Biochemist: The target is UPF0223 protein SZO_10560 from Streptococcus equi subsp. zooepidemicus: MSDHYHYPLDVSWSTEEITSVLHFLNQVELAYEAKVGAEELLKSYAAYKEIVRSKSQEKQIDREFQQASGYSTYQAVKKAREIEKGFFSLGR

The starting antibody Fv, numbered sequentially along each chain, is: VH: EVQLVQSGAEVKKPGSSVKVSCKASGYTFSRSALSWVRQAPGQGLEWMGEILIYYGVTYYAQKFQGRVTITADESTSTAYMELSSLRSEDTAVYYCARGYGYFSNLGYWGQGTLVTVSS VL: NFMLTQPHSVSESPGKTVTISCTRSSGSILVTTIQWYQQRPGSAPTTVIYRNDKRPSGVPDRFSGSIDSSSNSASLTISGLKTEDEADYYCQSLDSSLFRIVFGGGTKLTVL

This is the structural model for those sequences.
């Protein structure tokens, strides 16, 4: 059984850019699969937004990631903003 | 069935290099990360690095800085780990392992390759 | 950067329960997940627990994993201990900001 999927990354990004986007996506995964820190998720989101600058690009990535993983970057960020500090889970 | 089959045991002299291969089958090679982990005799597991195969992005443990190179050839579904400037403390069993997302679950391991470094 | 610390060895009798700890040295254990590997002599490691408490197909339900945030540790619990459980056990985590895998030092389980 496979428990991995293809990440919606851009092959033109540098290694540092890919690492930042992956770190954010991994924080979203933690929210669904275990627990995630709201502050760390929001910090990773800020770095992600420096790379994924437009709202339409962000929505496309969220749609592709949700199709692949079942997880919503939007819902994870929204929850992190609501609590601001501490740890949370979205569950599956 | 997922399989990772590694190259055979090697005996090397200090100062030389070794290149271990890991041939994957039973899954889409490019859609995963692949890690290299070593284990010296009687010791624990030590992560050396990984490659995100589709993207060609590598990450290395600081301990192996400048000595390890991890590559992959998608056309043969084969990953490679090369360790240079070998020392006796590099004597170990070297494993490749398939990593996933969050992305550290090493769910499938090769059989291991013994590299012995002796004068 | 962090380390995962495990006891060097544990032992227990068949039929009993053993718990192996894995303590994270810095940062919260909750910012990642913990995997557990079993390694029998002469063999490659195999996964017995992933994502803190999930069992791969084929791993008996007497293997369980848990997280204790107050002690910043993870635990592997093996109930109904059998002689074939005698092995080395490693915990493992990811530092996703650096994409660095960290292993615990390993625990030798002896079944007496």

Structural biologist: All structures and effects here are computed predictions, with none confirmed by experiment.

Biochemist: Heavy Y102 grazes target Y7. Does Y102→F weaken or strengthen the binder's grip?

Structural biologist: Neither, the predicted grip is essentially unchanged. The phenylalanine lies against target E29 and E33, and its backbone hydrogen-bonds to target Y7. The hydroxyl seems dispensable.

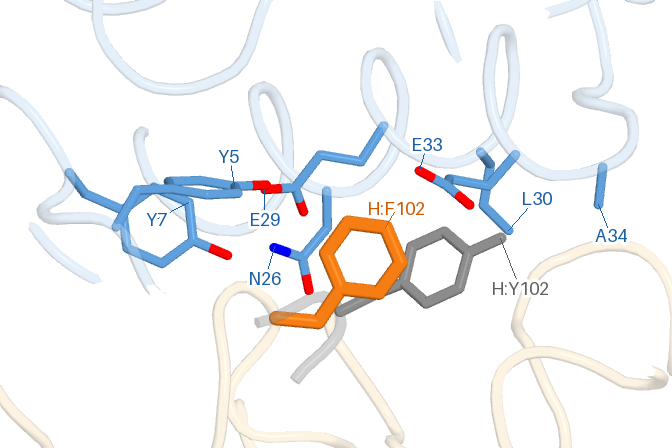
Heavy Y102→F near target Y7, E29 and E33, with the old side chain gray, the new one orange and target residues blue. Here and below, any dashes link polar atoms that lie close in one sampled model; the description keeps to bonds found in a majority of the models.

Biochemist: Light V31 rests on target F87. If V31→Y were the only difference from the parent sequence, would binding remain the same?

Structural biologist: Yes, it is predicted to. Tyrosine also rests on target F87, so the larger ring apparently adds little.

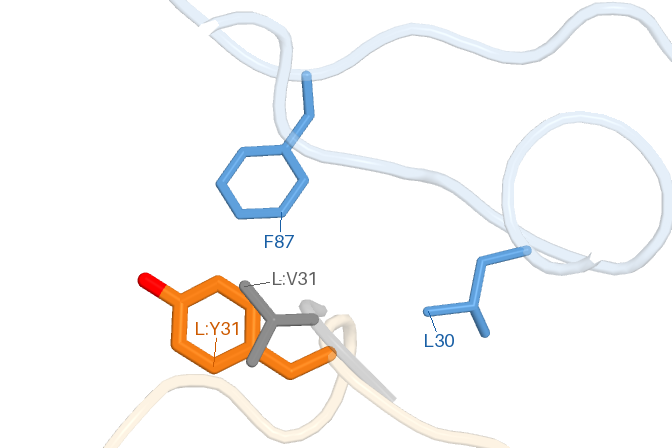
Light V31→Y near target L30 and F87.

Biochemist: Heavy L52 and Y102 just brush target L22 and Y7, respectively. Does L52→F with Y102→R disrupt association?

Structural biologist: No, modelled association is unaffected. Heavy F52 meets target L22, and heavy R102 forms salt bridges with target D3 and E33. The binder also shifts and loses contacts with target H4, which may offset those gains.

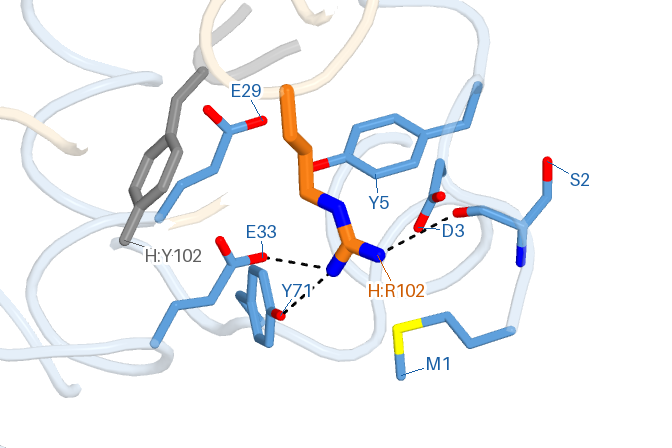
Heavy Y102→R near target D3, E29, E33 and Y71.

Biochemist: Light L30, in CDR-L1, leans on target K35 and F87. Does L30→E loosen or tighten the grip?

Structural biologist: It tightens the predicted grip, and this mutant becomes the parent sequence. Glutamate keeps both contacts and adds a salt bridge and a backbone-to-backbone hydrogen bond with target K35. It probably suits this loop because its carbon stem can still pack while its charge complements the lysine.

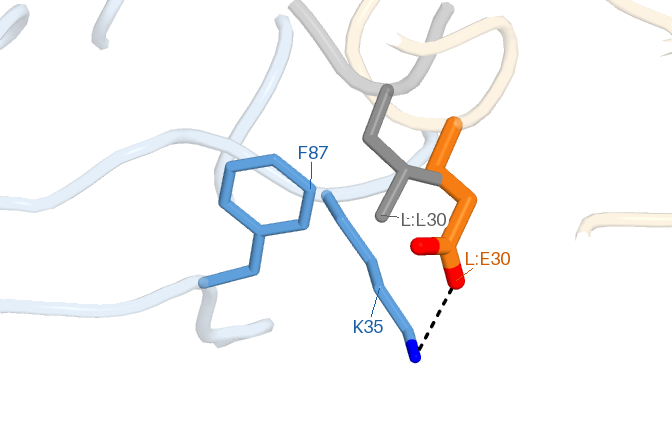
Light L30→E near target K35 and F87.

Biochemist: Heavy G99 skims target H4, and light S57 has no stable contact. With only heavy G99→L and light S57→Y, would binding stay the same?

Structural biologist: Yes, that is the prediction. Neither new side chain engages the target consistently, which is probably why.

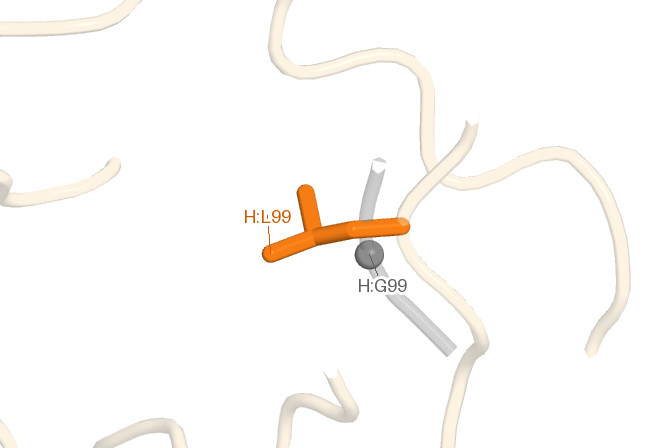
Heavy G99→L, with no target residue close enough to draw.

Biochemist: Light T33 scarcely reaches target L30 and E33, while light F99 sits against target L22. Does T33→I with F99→R disrupt association?

Structural biologist: No, predicted association is promoted, and both replacements enter the parent sequence. Light I33 settles against target L30 and E33, and light R99 still contacts target L22. Isoleucine may fit that helical surface better than the smaller, polar threonine, but neither replacement is tested alone.

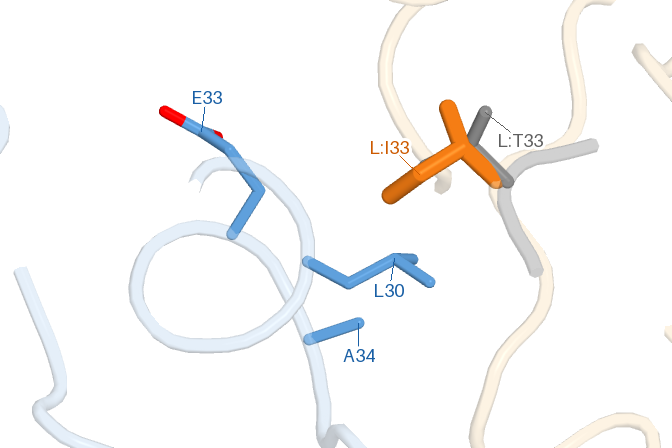
Light T33→I near target L30, E33 and A34.

Biochemist: Heavy Y102 now touches target D3 and Y5, and light S97 contacts target H23. Does heavy Y102→F with light S97→D weaken or strengthen the grip?

Structural biologist: Neither, the computed grip is about the same. Heavy F102 lies against target E29, E33 and Y71, while light R51 loses its salt bridge to target E33, perhaps an even trade. Light D97 retains a backbone hydrogen bond to target H23, which needs no particular side chain.

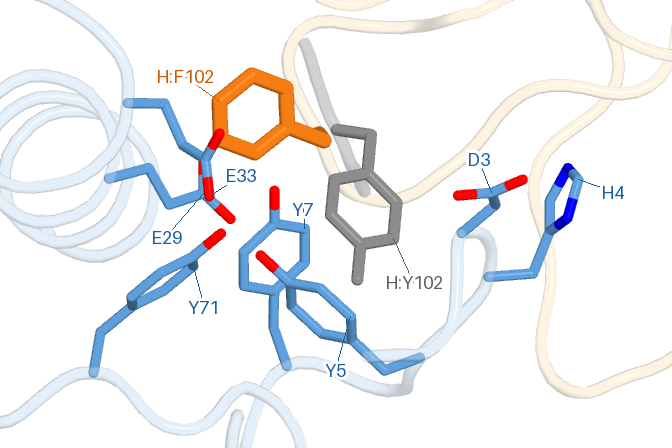
Heavy Y102→F near target Y7, E29, E33 and Y71.

Biochemist: Heavy R31 lies against target H6, and light Y50, in the framework, grazes target D3. Would binding remain the same with heavy R31→V and light Y50→L?

Structural biologist: Yes, it is expected to. Heavy V31 touches target H4 instead, and light L50 has no lasting contact. Neither original side chain appears essential.

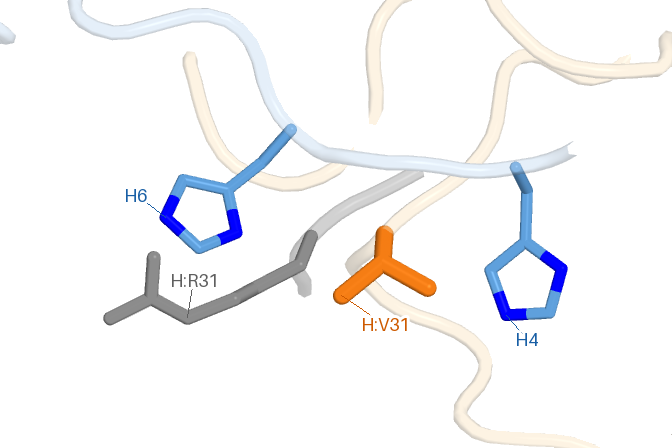
Heavy R31→V near target H4 and H6.

Biochemist: In CDR-H3, heavy Y102 touches target D3 and Y5, and heavy F103 covers target N26, E29 and L30. Does Y102→F with F103→R disrupt association?

Structural biologist: No, modelled association is slightly promoted, and both join the parent sequence. Heavy F102 rests on target Y7 and L9. Heavy R103 forms salt bridges with target E29 and E33 and hydrogen-bonds to target Y5. A positive charge plausibly suits that acidic patch, and Y102→F is neutral in earlier backgrounds, but the arginine's share is not isolated.

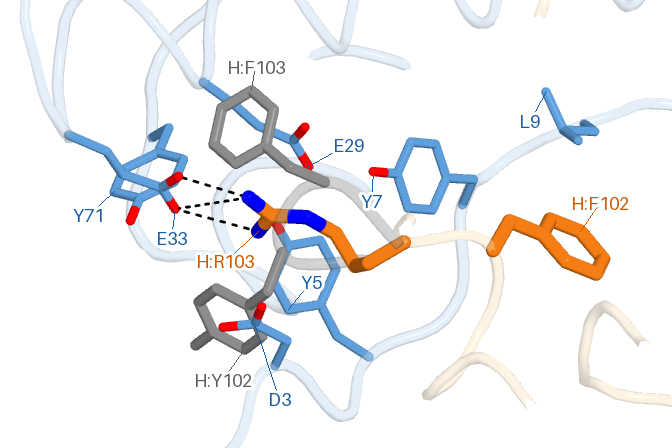
Heavy F103→R and Y102→F near target Y5, Y7, L9, E29 and E33.

Biochemist: Heavy R103 has those salt bridges, and light R51 pairs with target D3 and E33. Does heavy R103→V with light R51→H weaken or strengthen the grip?

Structural biologist: It slightly weakens the predicted grip, so the parent sequence stands. Heavy V103 makes no sustained contact, while light H51 touches target D3 and hydrogen-bonds to target E33. Removing both arginines probably leaves the acidic patch less well complemented.

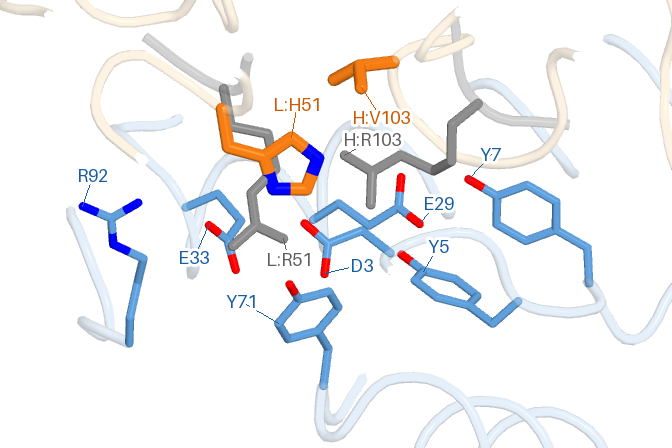
Light R51→H and heavy R103→V near target D3, E29 and E33.

Biochemist: Heavy Y55 nestles among target L9, D10, V11 and I18, and light V31 touches target K35, V36 and F87. If heavy Y55→M and light V31→S were the only differences, would binding hold steady?

Structural biologist: No, it is predicted to decrease, and neither is kept. Heavy M55 retains those contacts except target D10. Light S31 gives up valine's packing for a hydrogen bond to the backbone of target G37, and light E30 no longer lies against target K35. Losing the aromatic ring, the nonpolar valine or both could be responsible.

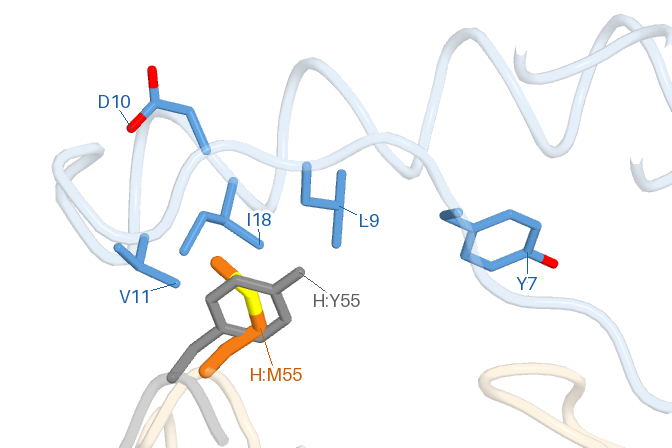
Heavy Y55→M near target L9, D10, V11 and I18.

Biochemist: Heavy R103 bridges target E29 and E33, while light S96 hydrogen-bonds to target H23 and touches target N26. Does heavy R103→T with light S96→I disrupt association?

Structural biologist: No, computed association is unaffected. Heavy T103 has no stable contact, and light I96 lies against target H23 and N26 without the hydrogen bond. New hydrogen bonds from heavy Y55 to the target backbone may help compensate.

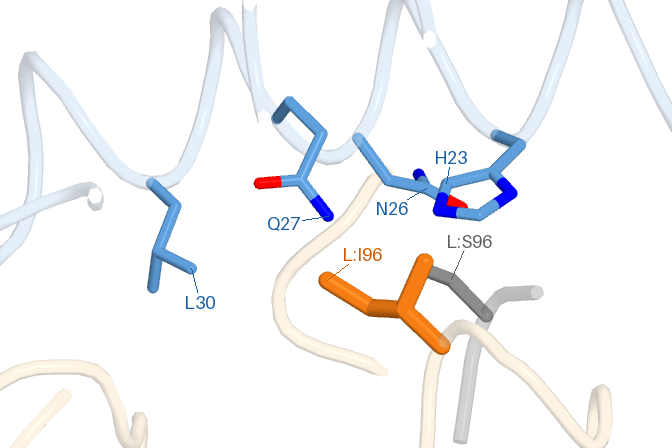
Light S96→I near target H23, N26, Q27 and L30.

Biochemist: Heavy R31 touches and hydrogen-bonds to target H6. Does R31→S loosen or tighten the grip?

Structural biologist: Neither, the modelled grip hardly changes. Serine only just reaches target H6, suggesting that this contact contributes little or is easily replaced.

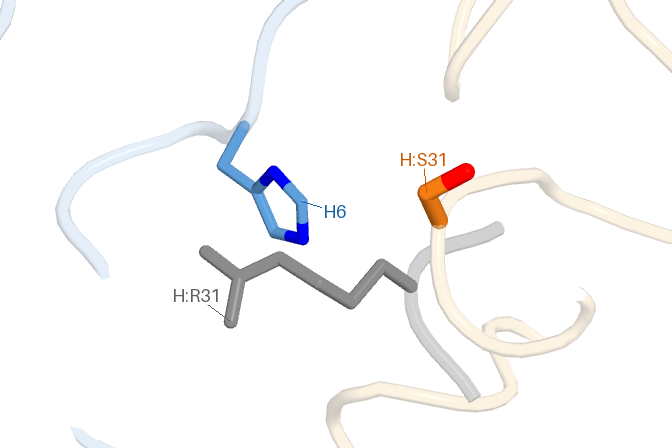
Heavy R31→S near target H6.

Biochemist: Take heavy R103 at the acidic patch and light S96 at target H23 and N26 again. With heavy R103→S and light S96→I, would binding stay the same?

Structural biologist: Yes, according to the prediction. Heavy S103 finds no steady partner, while light I96 spans target H23, N26 and L30. Either that packing offsets the lost salt bridges, or they contribute only modestly.

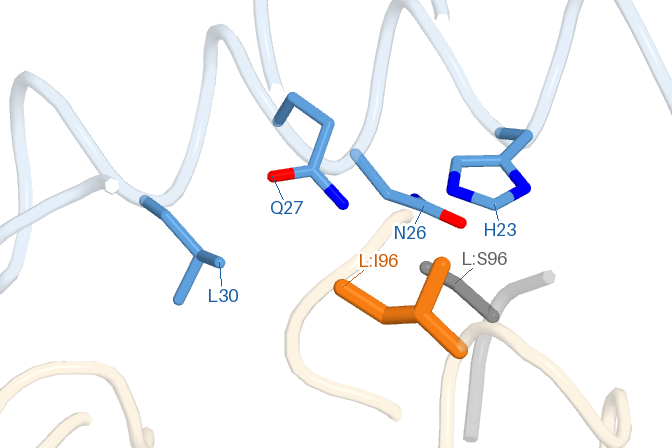
Light S96→I beside target H23, N26 and L30.

Biochemist: Heavy R103 pairs with target E29 and E33, and light Y50 brushes target M1 and D3. Does heavy R103→K with light Y50→H disrupt association?

Structural biologist: No, predicted association is unaffected. Heavy K103 forms salt bridges with target D3 and E33, and light H50 hydrogen-bonds to target D3. Lysine seems able to supply the positive charge here too.

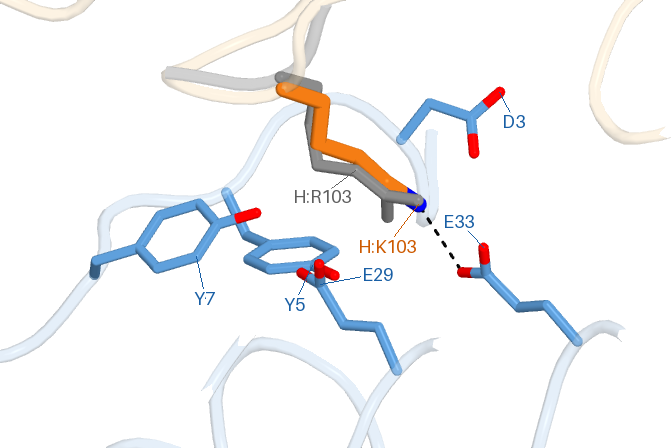
Heavy R103→K near target D3, Y5, Y7, E29 and E33.

Biochemist: Light S28 sits against target F87. Does S28→V weaken or strengthen the grip?

Structural biologist: Neither, the expected grip is essentially unchanged. Valine keeps that contact, while light E30 loses packing against target K35 and F87, possibly cancelling any benefit.

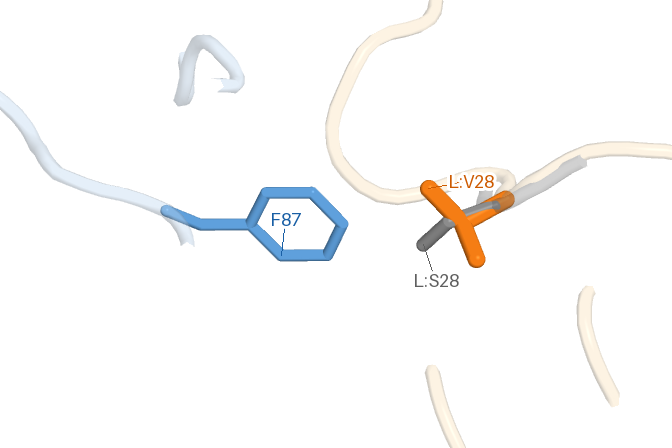
Light S28→V near target F87.

Biochemist: Heavy Y59 lies along target T15 and T19, hydrogen-bonding to the latter, and heavy F102 touches target Y7 and L9. With only Y59→H and F102→I, would binding remain the same?

Structural biologist: Yes, it is predicted to. Heavy H59 preserves the hydrogen bond, and heavy I102 contacts target Y7 and L22. Each seems to retain enough of the original chemistry.

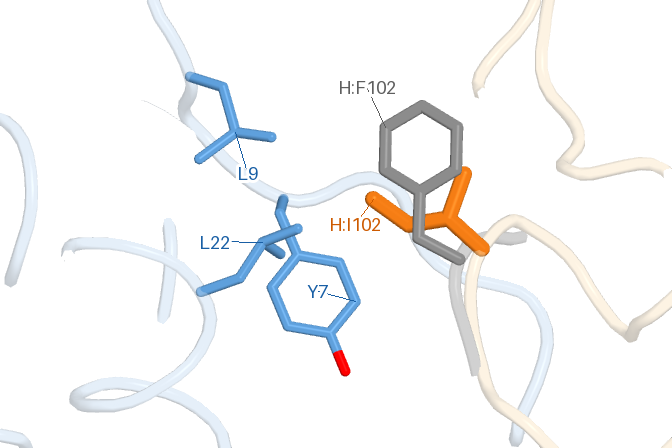
Heavy F102→I near target Y7, L9 and L22.

Biochemist: Which sequence comes out best overall?

Structural biologist: The one carrying light L30→E, T33→I and F99→R with heavy Y102→F and F103→R. Its modelled interface is confident, and its predicted binding is far better than that of the starting sequence: VH: EVQLVQSGAEVKKPGSSVKVSCKASGYTFSRSALSWVRQAPGQGLEWMGEILIYYGVTYYAQKFQGRVTITADESTSTAYMELSSLRSEDTAVYYCARGYGFRSNLGYWGQGTLVTVSS VL: NFMLTQPHSVSESPGKTVTISCTRSSGSIEVTIIQWYQQRPGSAPTTVIYRNDKRPSGVPDRFSGSIDSSSNSASLTISGLKTEDEADYYCQSLDSSLRRIVFGGGTKLTVL

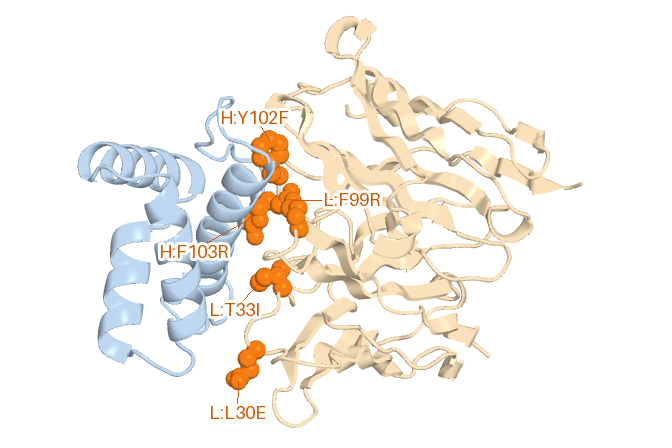
The final complex, with the target pale blue, the binder pale orange and side chains that differ from the start as orange spheres.

Biochemist: What does this target want from a binder?

Structural biologist: The predictions favor complementary charges surrounded by nonpolar packing. The clearest case is glutamate at light 30, facing target K35. They also favor positive charge from light R51 and heavy 103 toward target D3, E29 and E33, although heavy 103 tolerates serine or threonine when light 96 is isoleucine.

For packing, they favor heavy Y55 against target L9, V11 and I18, a hydrophobic residue at heavy 102 beside target Y7, and a nonpolar or aromatic residue at light 31 on target F87. Light I33, against target L30, is supported only together with light R99, which has no steady contact in the final model.

They argue against removing the arginines at heavy 103 and light 51 together, and against combining heavy Y55→M with light V31→S. Extra bulk near target F87, or at positions that do not reach the target, brings no predicted gain.